# Reading a minibinder interface with cellulose synthase

The surface covered on this target, cellulose synthase from Variovorax (possibly a single domain), combines an N-terminal helix rich in aromatic residues, a neighbouring hydrophobic patch of strands, and scattered charges. An 85-residue minibinder lies across it, mainly using its second helix.

Target sequence: METGATFIDYYDKKSCSSQWLEFNRGMAAELSAGLPPEDLRQLFCRVGQHFAQALPIPPCRTLEELQDRFNEHWDRIDWGFTVLSEESDGVAITHACSPIAMAFGPETTGWSVGFFEGVYQAWFDSQRMPASLRVQALKTAAAQGEPRVDLRLSKVAA

Starting binder: MSEEEILEEFYGILDEILDDIFSKPEEFDSLESMKKAKNAYEKAKIAFEQKSISRMQKVAEELKNSFPLDDDKIEKLEYIINYKN

The two are predicted to dock like this:
């Protein structure tokens, strides 16, 4: 989809705040030089937890309702959107149009995805889900710089 | 017509309409309308990947309600919207 990909790239460049772009990338570069990727992923997970605490989700009865509540927050701040899908042993979480690769650099997505792990874990915890369910980003073949993150809420094997 | 053929037909229609919208970036009146087009594009891709006619119908409704489209395109979107599963 050449026309769509060109338009998305054009929009992403126009929408990213010039006040923060170089600062975010400089911070990401310094963090990457000083910390292992697994520590950075955990750091961003804790950032996601703080984010979710600031943007609470009310009790929801269905995944569709929960998706709508998530997307009220994402749409307001232009952070893309969530698609939730029920699966036999969990919930598939797709986050599309994420600004993270543009904001911090596409090379950071291997660990900056931790932000979404933290956000979604905290939001699902607020919904009276079994405590054994964990949100983990999937190692799907997302091209470098693509704004899509796939995650899954499921039981983690011991 | 098989479900796979229906999904491909609907995605083809959505893709064609989105390509037309994207081909005229100067006609967007705000960053908000550009955001809506970007999100609709990705929603259509996800709906097709998930083989979800109902999600494709929602994208068609969003396009119809969010953009000034000619009668041919509105008719095609209504074809998707009114499809019975």
């Amino acid at each position: 989809m050449e026309t769509g990909a060109t338009f998305i790239d054009y929009y992403d460049k126009k929408s990213c705040s010039s006040q923060w772009l170089e600062f975010n990338r400089g911070m990401a570069a310094e963090l990457s030089a000083g910390l292992p990727p697994e520590d950075l992923r955990q750091l961003f997970c804790r950032v996601g937890q703080h984010f979710a605490q600031a943007l609470p989700i009310p009790p929801c009865r269905t995944l569709e309702e929960l998706q709508d509540r998530f997307n009220e927050h994402w749409d307001r701040i232009d952070w893309g959107f969530t698609v939730l899908s029920e699966e036999s042993d969990g919930v598939a979480i797709t986050h599309a149009c994420s600004p993270i690769a543009m904001a911090f650099g596409p090379e950071t997505t291997g660990w900056s995805v931790g932000f979404f792990e933290g956000v979604y874990q905290a939001w699902f915890d607020s919904q009276r889900m079994p405590a054994s369910l964990r949100v983990q980003a999937l190692k799907t073949a997302a091209a470098q710089g693509e704004p899509r993150v796939d995650l899954r809420l499921s039981k983690v094997a011991a | 017509m098989s479900e796979e053929e229906i999904l491909e037909e609907f995605y083809g229609i959505l893709d064609e309409i989105l390509d037309d919208i994207f081909s005229k970036p100067e006609e967007f009146d705000s960053l908000e309308s550009m955001k809506k087009a970007k999100n609709a594009y990705e929603k259509a891709k996800i709906a097709f990947e998930q083989k979800s006619i109902s999600r494709m119908q929602k994208v068609a409704e969003e396009l119809k309600n969010s953009f000034p489209l000619d009668d041919d395109k509105i008719e095609k979107l209504e074809y998707i919207i009114n499809y019975k599963n």

All structures and outcomes here are computed predictions, not measurements. Each design is built on and compared with the template, the best binder so far.

## E49V

What happens when valine replaces the binder's Glu49? Predicted affinity falls sharply. This second-helix glutamate forms a salt bridge with target Arg148, which valine cannot make. The variant has no reliable placement, so blaming the lost bridge is an inference.

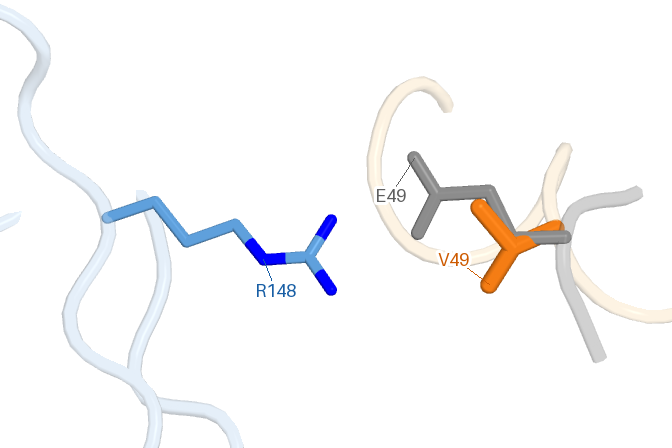
E49V overlaid on the template's pose near target Arg148, with the old side chain gray, the new orange and the target blue. The close-ups each come from a single predicted structure, whose polar contacts are dashed; a bond that most other predictions lack is treated as absent in the text.

## I46M

Does methionine suit the place of Ile46? The design is predicted to bind far worse. Isoleucine rests against target Phe81 and Val83, and its rigid, branched shape may fit those strands better, though the variant's pose is too uncertain to tell.

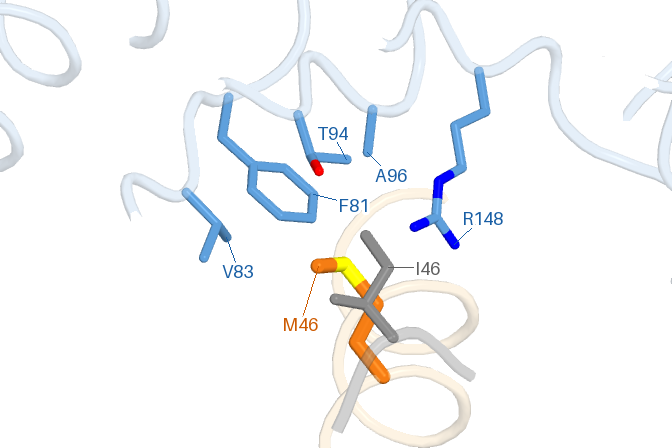
I46M with target Phe81, Val83, Thr94, Ala96 and Arg148.

## A37M

What does a longer side chain do at binder position 37? Predicted affinity is essentially unchanged. Alanine touches target Phe7, whereas methionine finds no lasting partner. The template keeps alanine.

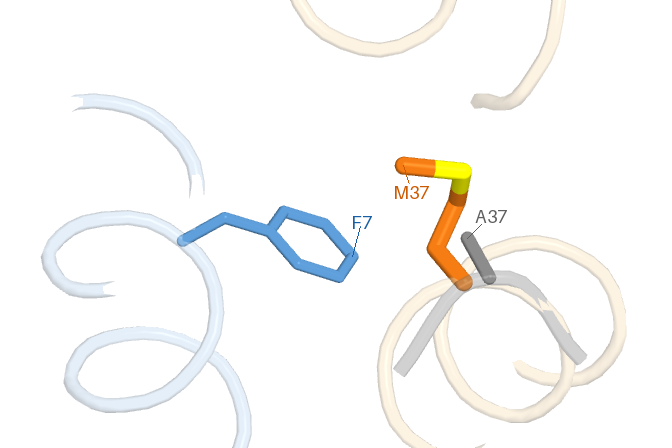
A37M beside target Phe7.

## K35W/Y41L/E42R

How do three second-helix substitutions fare together? Predicted affinity is much lower. In the template, Lys35 pairs with target Asp75, Tyr41 lies against the target's N-terminal segment, and Glu42 meets target Phe81 and Cys97. The variant cannot be placed reliably, and no single substitution can be blamed.

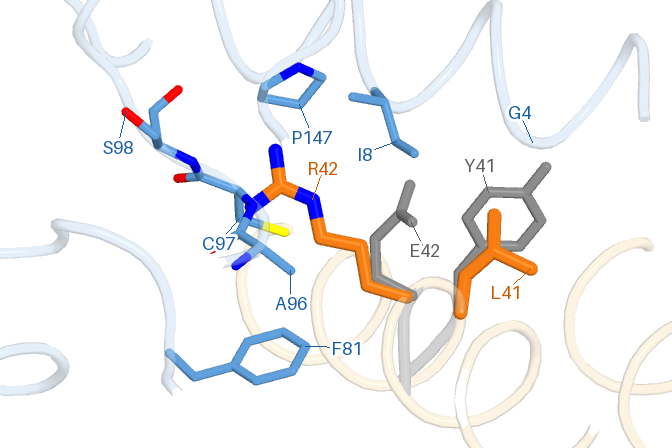
E42R and Y41L overlaid on the template's pose near target Gly4, Ile8, Phe81 and Cys97.

## M34I

Can isoleucine stand in for the binder's Met34? Predicted affinity holds steady, and the template stays. Methionine reaches target Phe7, Tyr10 and Tyr11, while isoleucine keeps only Tyr11. The contacts do not explain why this costs so little.

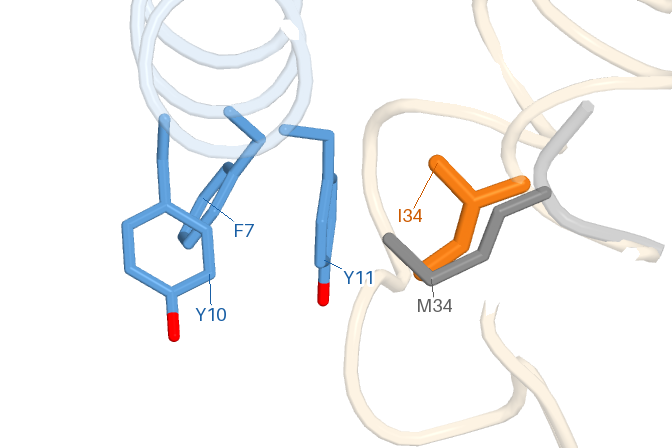
M34I with target Phe7, Tyr10 and Tyr11.

## F28W/K38H/Y41L

What if a loop substitution joins two in the second helix? The design is predicted to bind about as well and is not retained. In the loop, Trp28 preserves the contact with target Phe7. His38 loses lysine's salt bridge to target Asp12, and Leu41 only grazes target Ile8. A new bridge from binder Lys35 to target Asp78 may compensate.

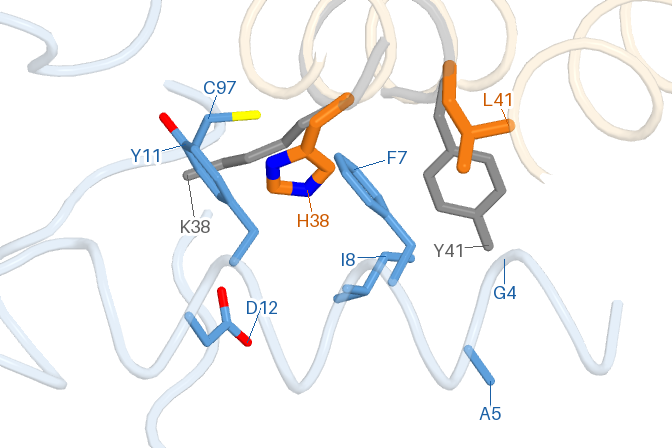
K38H and Y41L near target Ile8, Tyr11, Asp12 and Cys97.

## E42M

How does methionine compare with the binder's Glu42? Predicted affinity rises. Met42 keeps target Phe81 and Cys97 as neighbours and adds Ile8, Ala96 and Glu146, while binder Lys45 gains a salt bridge to that glutamate. This largely hydrophobic site probably accommodates a nonpolar chain more easily than a carboxylate. The design becomes the template.

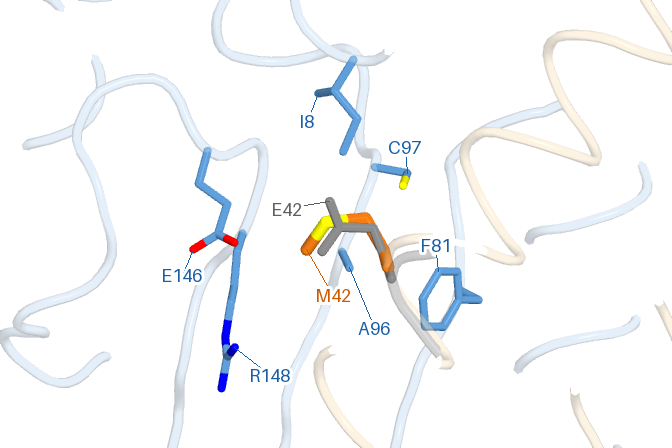
E42M among target Ile8, Phe81, Ala96, Cys97 and Glu146.

## K38M/K43M/I46M

What do further methionines along this helix bring? Predicted affinity falls. Met38 gives up the salt bridge to target Asp12, Met43 stays on target Phe81, and Met46 extends its reach to target Thr94. I46M is a suspect, given its result alone, but the effects are not separated here.

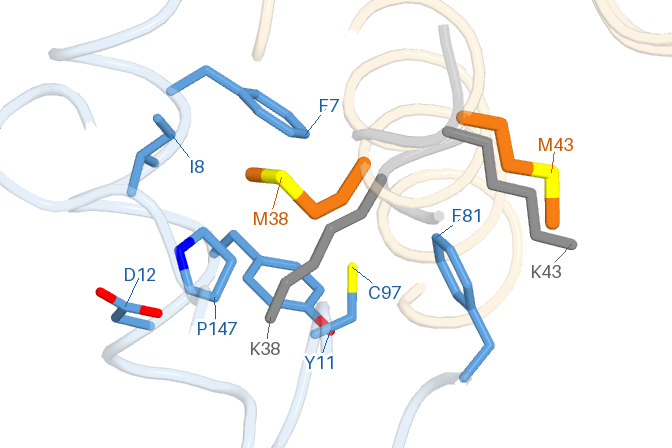
K38M and K43M with target Phe7, Tyr11, Asp12 and Phe81.

## L7F

Does a ring in place of Leu7, in the binder's first helix, matter? Predicted affinity barely moves. Neither side chain consistently reaches the target, and leucine stays.

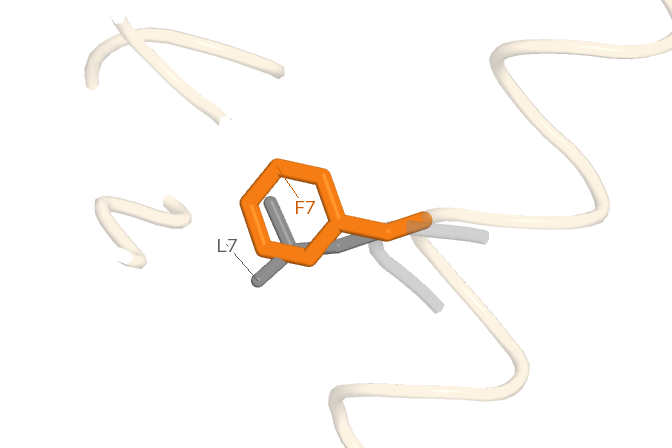
L7F, with no target residue close enough to draw.

## D15S/A37I/N65D

What follows from one substitution in each of three helices? Predicted affinity is higher, and all three enter the template. Ser15 still touches target Met1, Ile37 still meets target Phe7, and position 65 remains without a stable partner. Binder Lys38 switches its salt bridge from target Asp12 to Asp78. Isoleucine may cover the phenylalanine ring better than alanine does, but the credit belongs to the group.

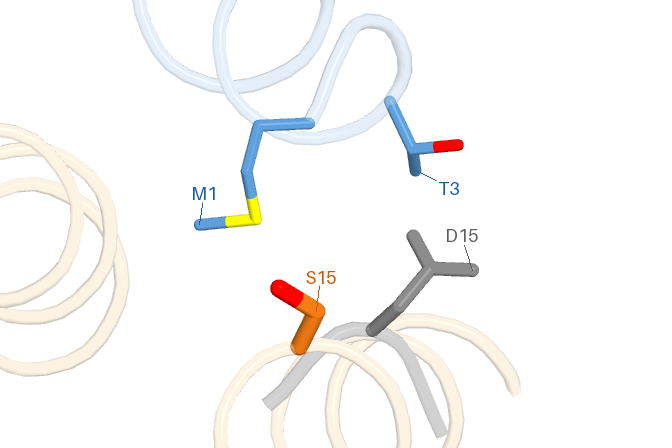
D15S near target Met1 and Thr3.

## S15E

What if binder position 15 regains a negative charge? Predicted affinity is about the same, so serine remains. Glutamate contacts target Met1 just as serine does, suggesting that charge matters little here.

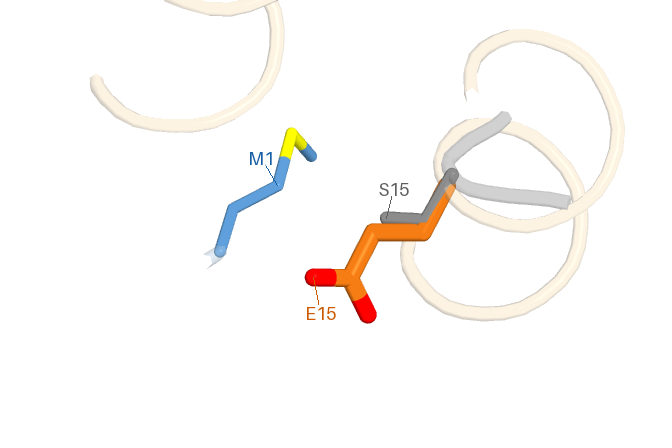
S15E beside target Met1.

## K43I

Is isoleucine a match for the binder's Lys43? This design is predicted to bind worse. Both residues lean on target Phe81, so that contact alone explains little. Lysine's long, flexible stem may fit better, or shifts elsewhere may matter, such as binder Lys38 leaving target Ile8.

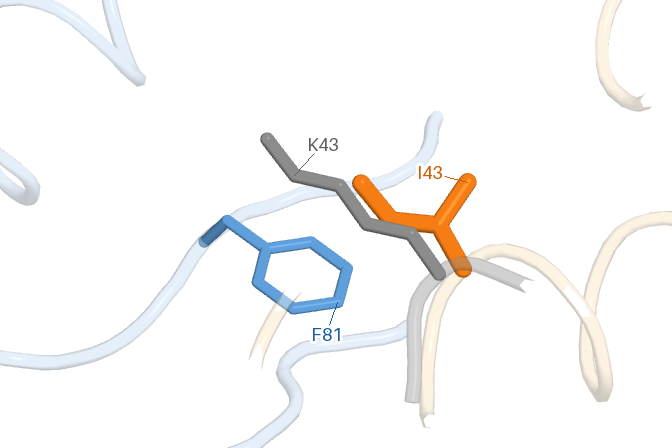
K43I beside target Phe81.

## K38H

How does histidine at binder position 38 do alone? Predicted affinity stays level. His38 retains target Ile8, Tyr11 and Cys97, loses Phe7, and trades the Asp78 salt bridge for a hydrogen bond to Asp12. Binder Lys35 picks up Asp78, perhaps balancing the exchange. The template keeps Lys38.

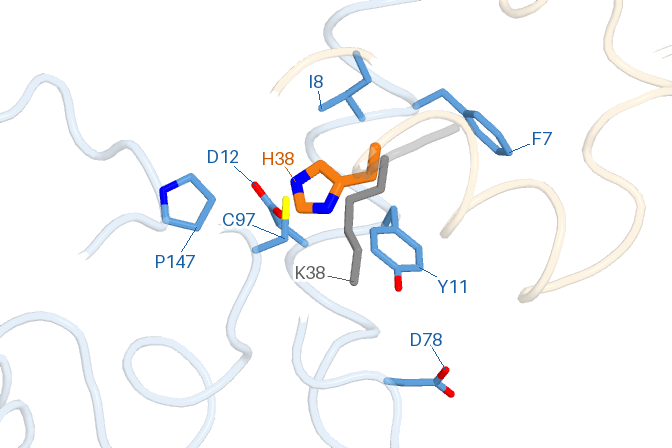
K38H with target Ile8, Tyr11, Asp12, Asp78 and Cys97.

## Y11F/Y41M/K43R

What comes of replacing two binder tyrosines and a lysine? Predicted affinity is lower. Phe11, in the first helix, lets go of target Met1, and Met41 loses tyrosine's hold on target Met1, Thr3 and Gly4. Arg43 stays against target Phe81, while binder Lys35 parts from target Asp75. Any of these changes could contribute.

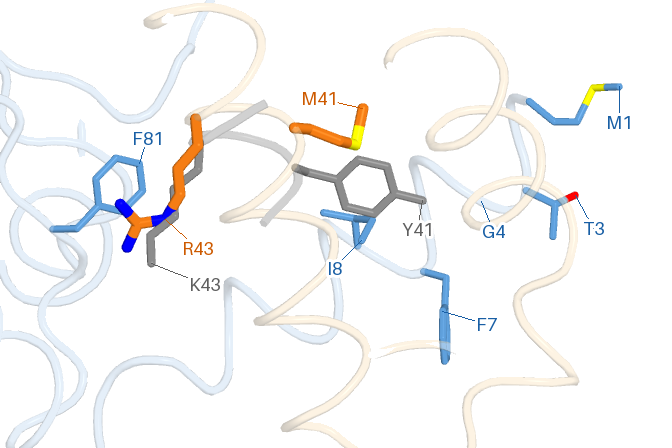
Y41M and K43R with target Met1, Thr3, Gly4 and Phe81.

## M42E

Does returning glutamate to binder position 42 matter in this template? Predicted affinity falls. Glutamate keeps target Phe81 and Cys97 but loses Ile8 and Ala96. The reversal supports the inference that this site prefers methionine's nonpolar reach.

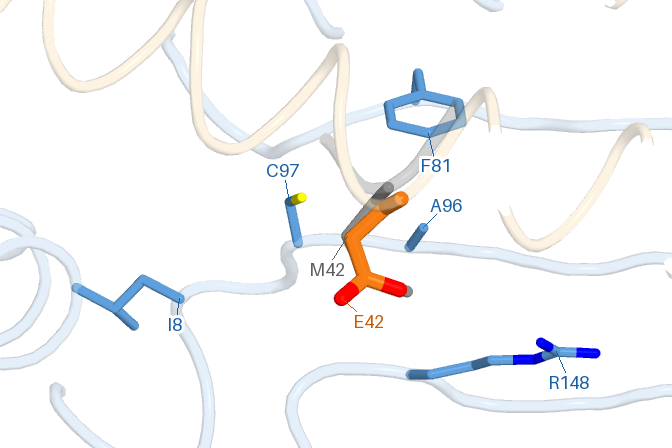
M42E among target Ile8, Phe81, Ala96 and Cys97.

## F10H

What does histidine do in place of Phe10, in the binder's first helix? Predicted affinity rises, and the substitution is kept. Neither residue has a persistent target contact, so there is no direct explanation. The binder may settle differently: its Phe22, Lys35 and Tyr41 gain target Gly4, Tyr11 and Ile8, respectively, while other contacts disappear.

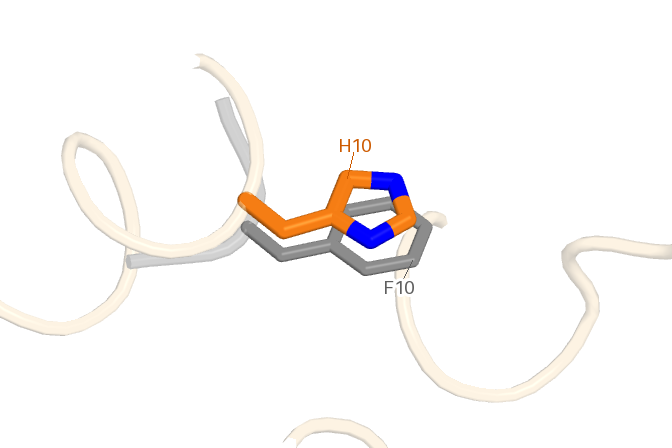
F10H, with no target residue near enough to show.

## The resulting binder

The best design overall carries F10H/D15S/A37I/E42M/N65D. It is predicted to bind far better than the starting binder, with a confidently modelled interface.

Final binder: MSEEEILEEHYGILSEILDDIFSKPEEFDSLESMKKIKNAYMKAKIAFEQKSISRMQKVAEELKDSFPLDDDKIEKLEYIINYKN

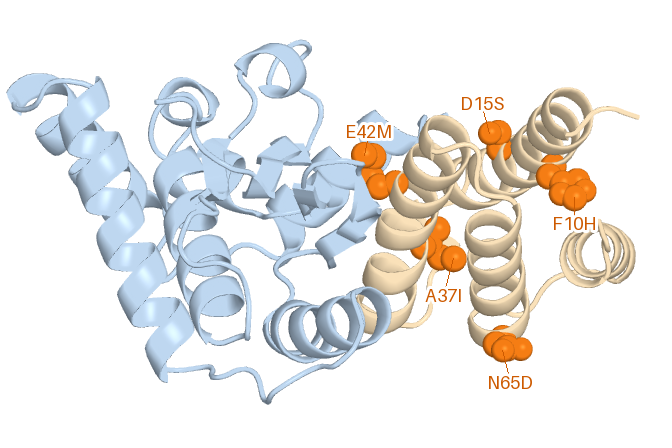
The final complex, with the target pale blue, the binder pale orange and the substituted side chains as orange spheres.

## What does this target want?

The predictions favor a second helix that lays nonpolar surface across both the target's N-terminal helix and its strands. The clearest preferences are flexible Met42, among target Ile8, Phe81, Ala96 and Cys97; branched Ile46, over target Phe81 and Val83; and acidic Glu49, opposite target Arg148.

Around these, binder Phe22, Phe28, Met34 and Tyr41 cover the target helix, Lys35 and Lys38 pair with target aspartates, and Lys43 rests on target Phe81. Isoleucine is tolerated at binder position 34, histidine at 38 and glutamate at 15. His10 is favored without a steady contact of its own.

The predictions argue against glutamate at 42, isoleucine at 43, methionine at 46 and valine at 49. Removing a charge raises predicted affinity at 42 but lowers it at 43 and 49, so hydrophobicity has to be judged site by site.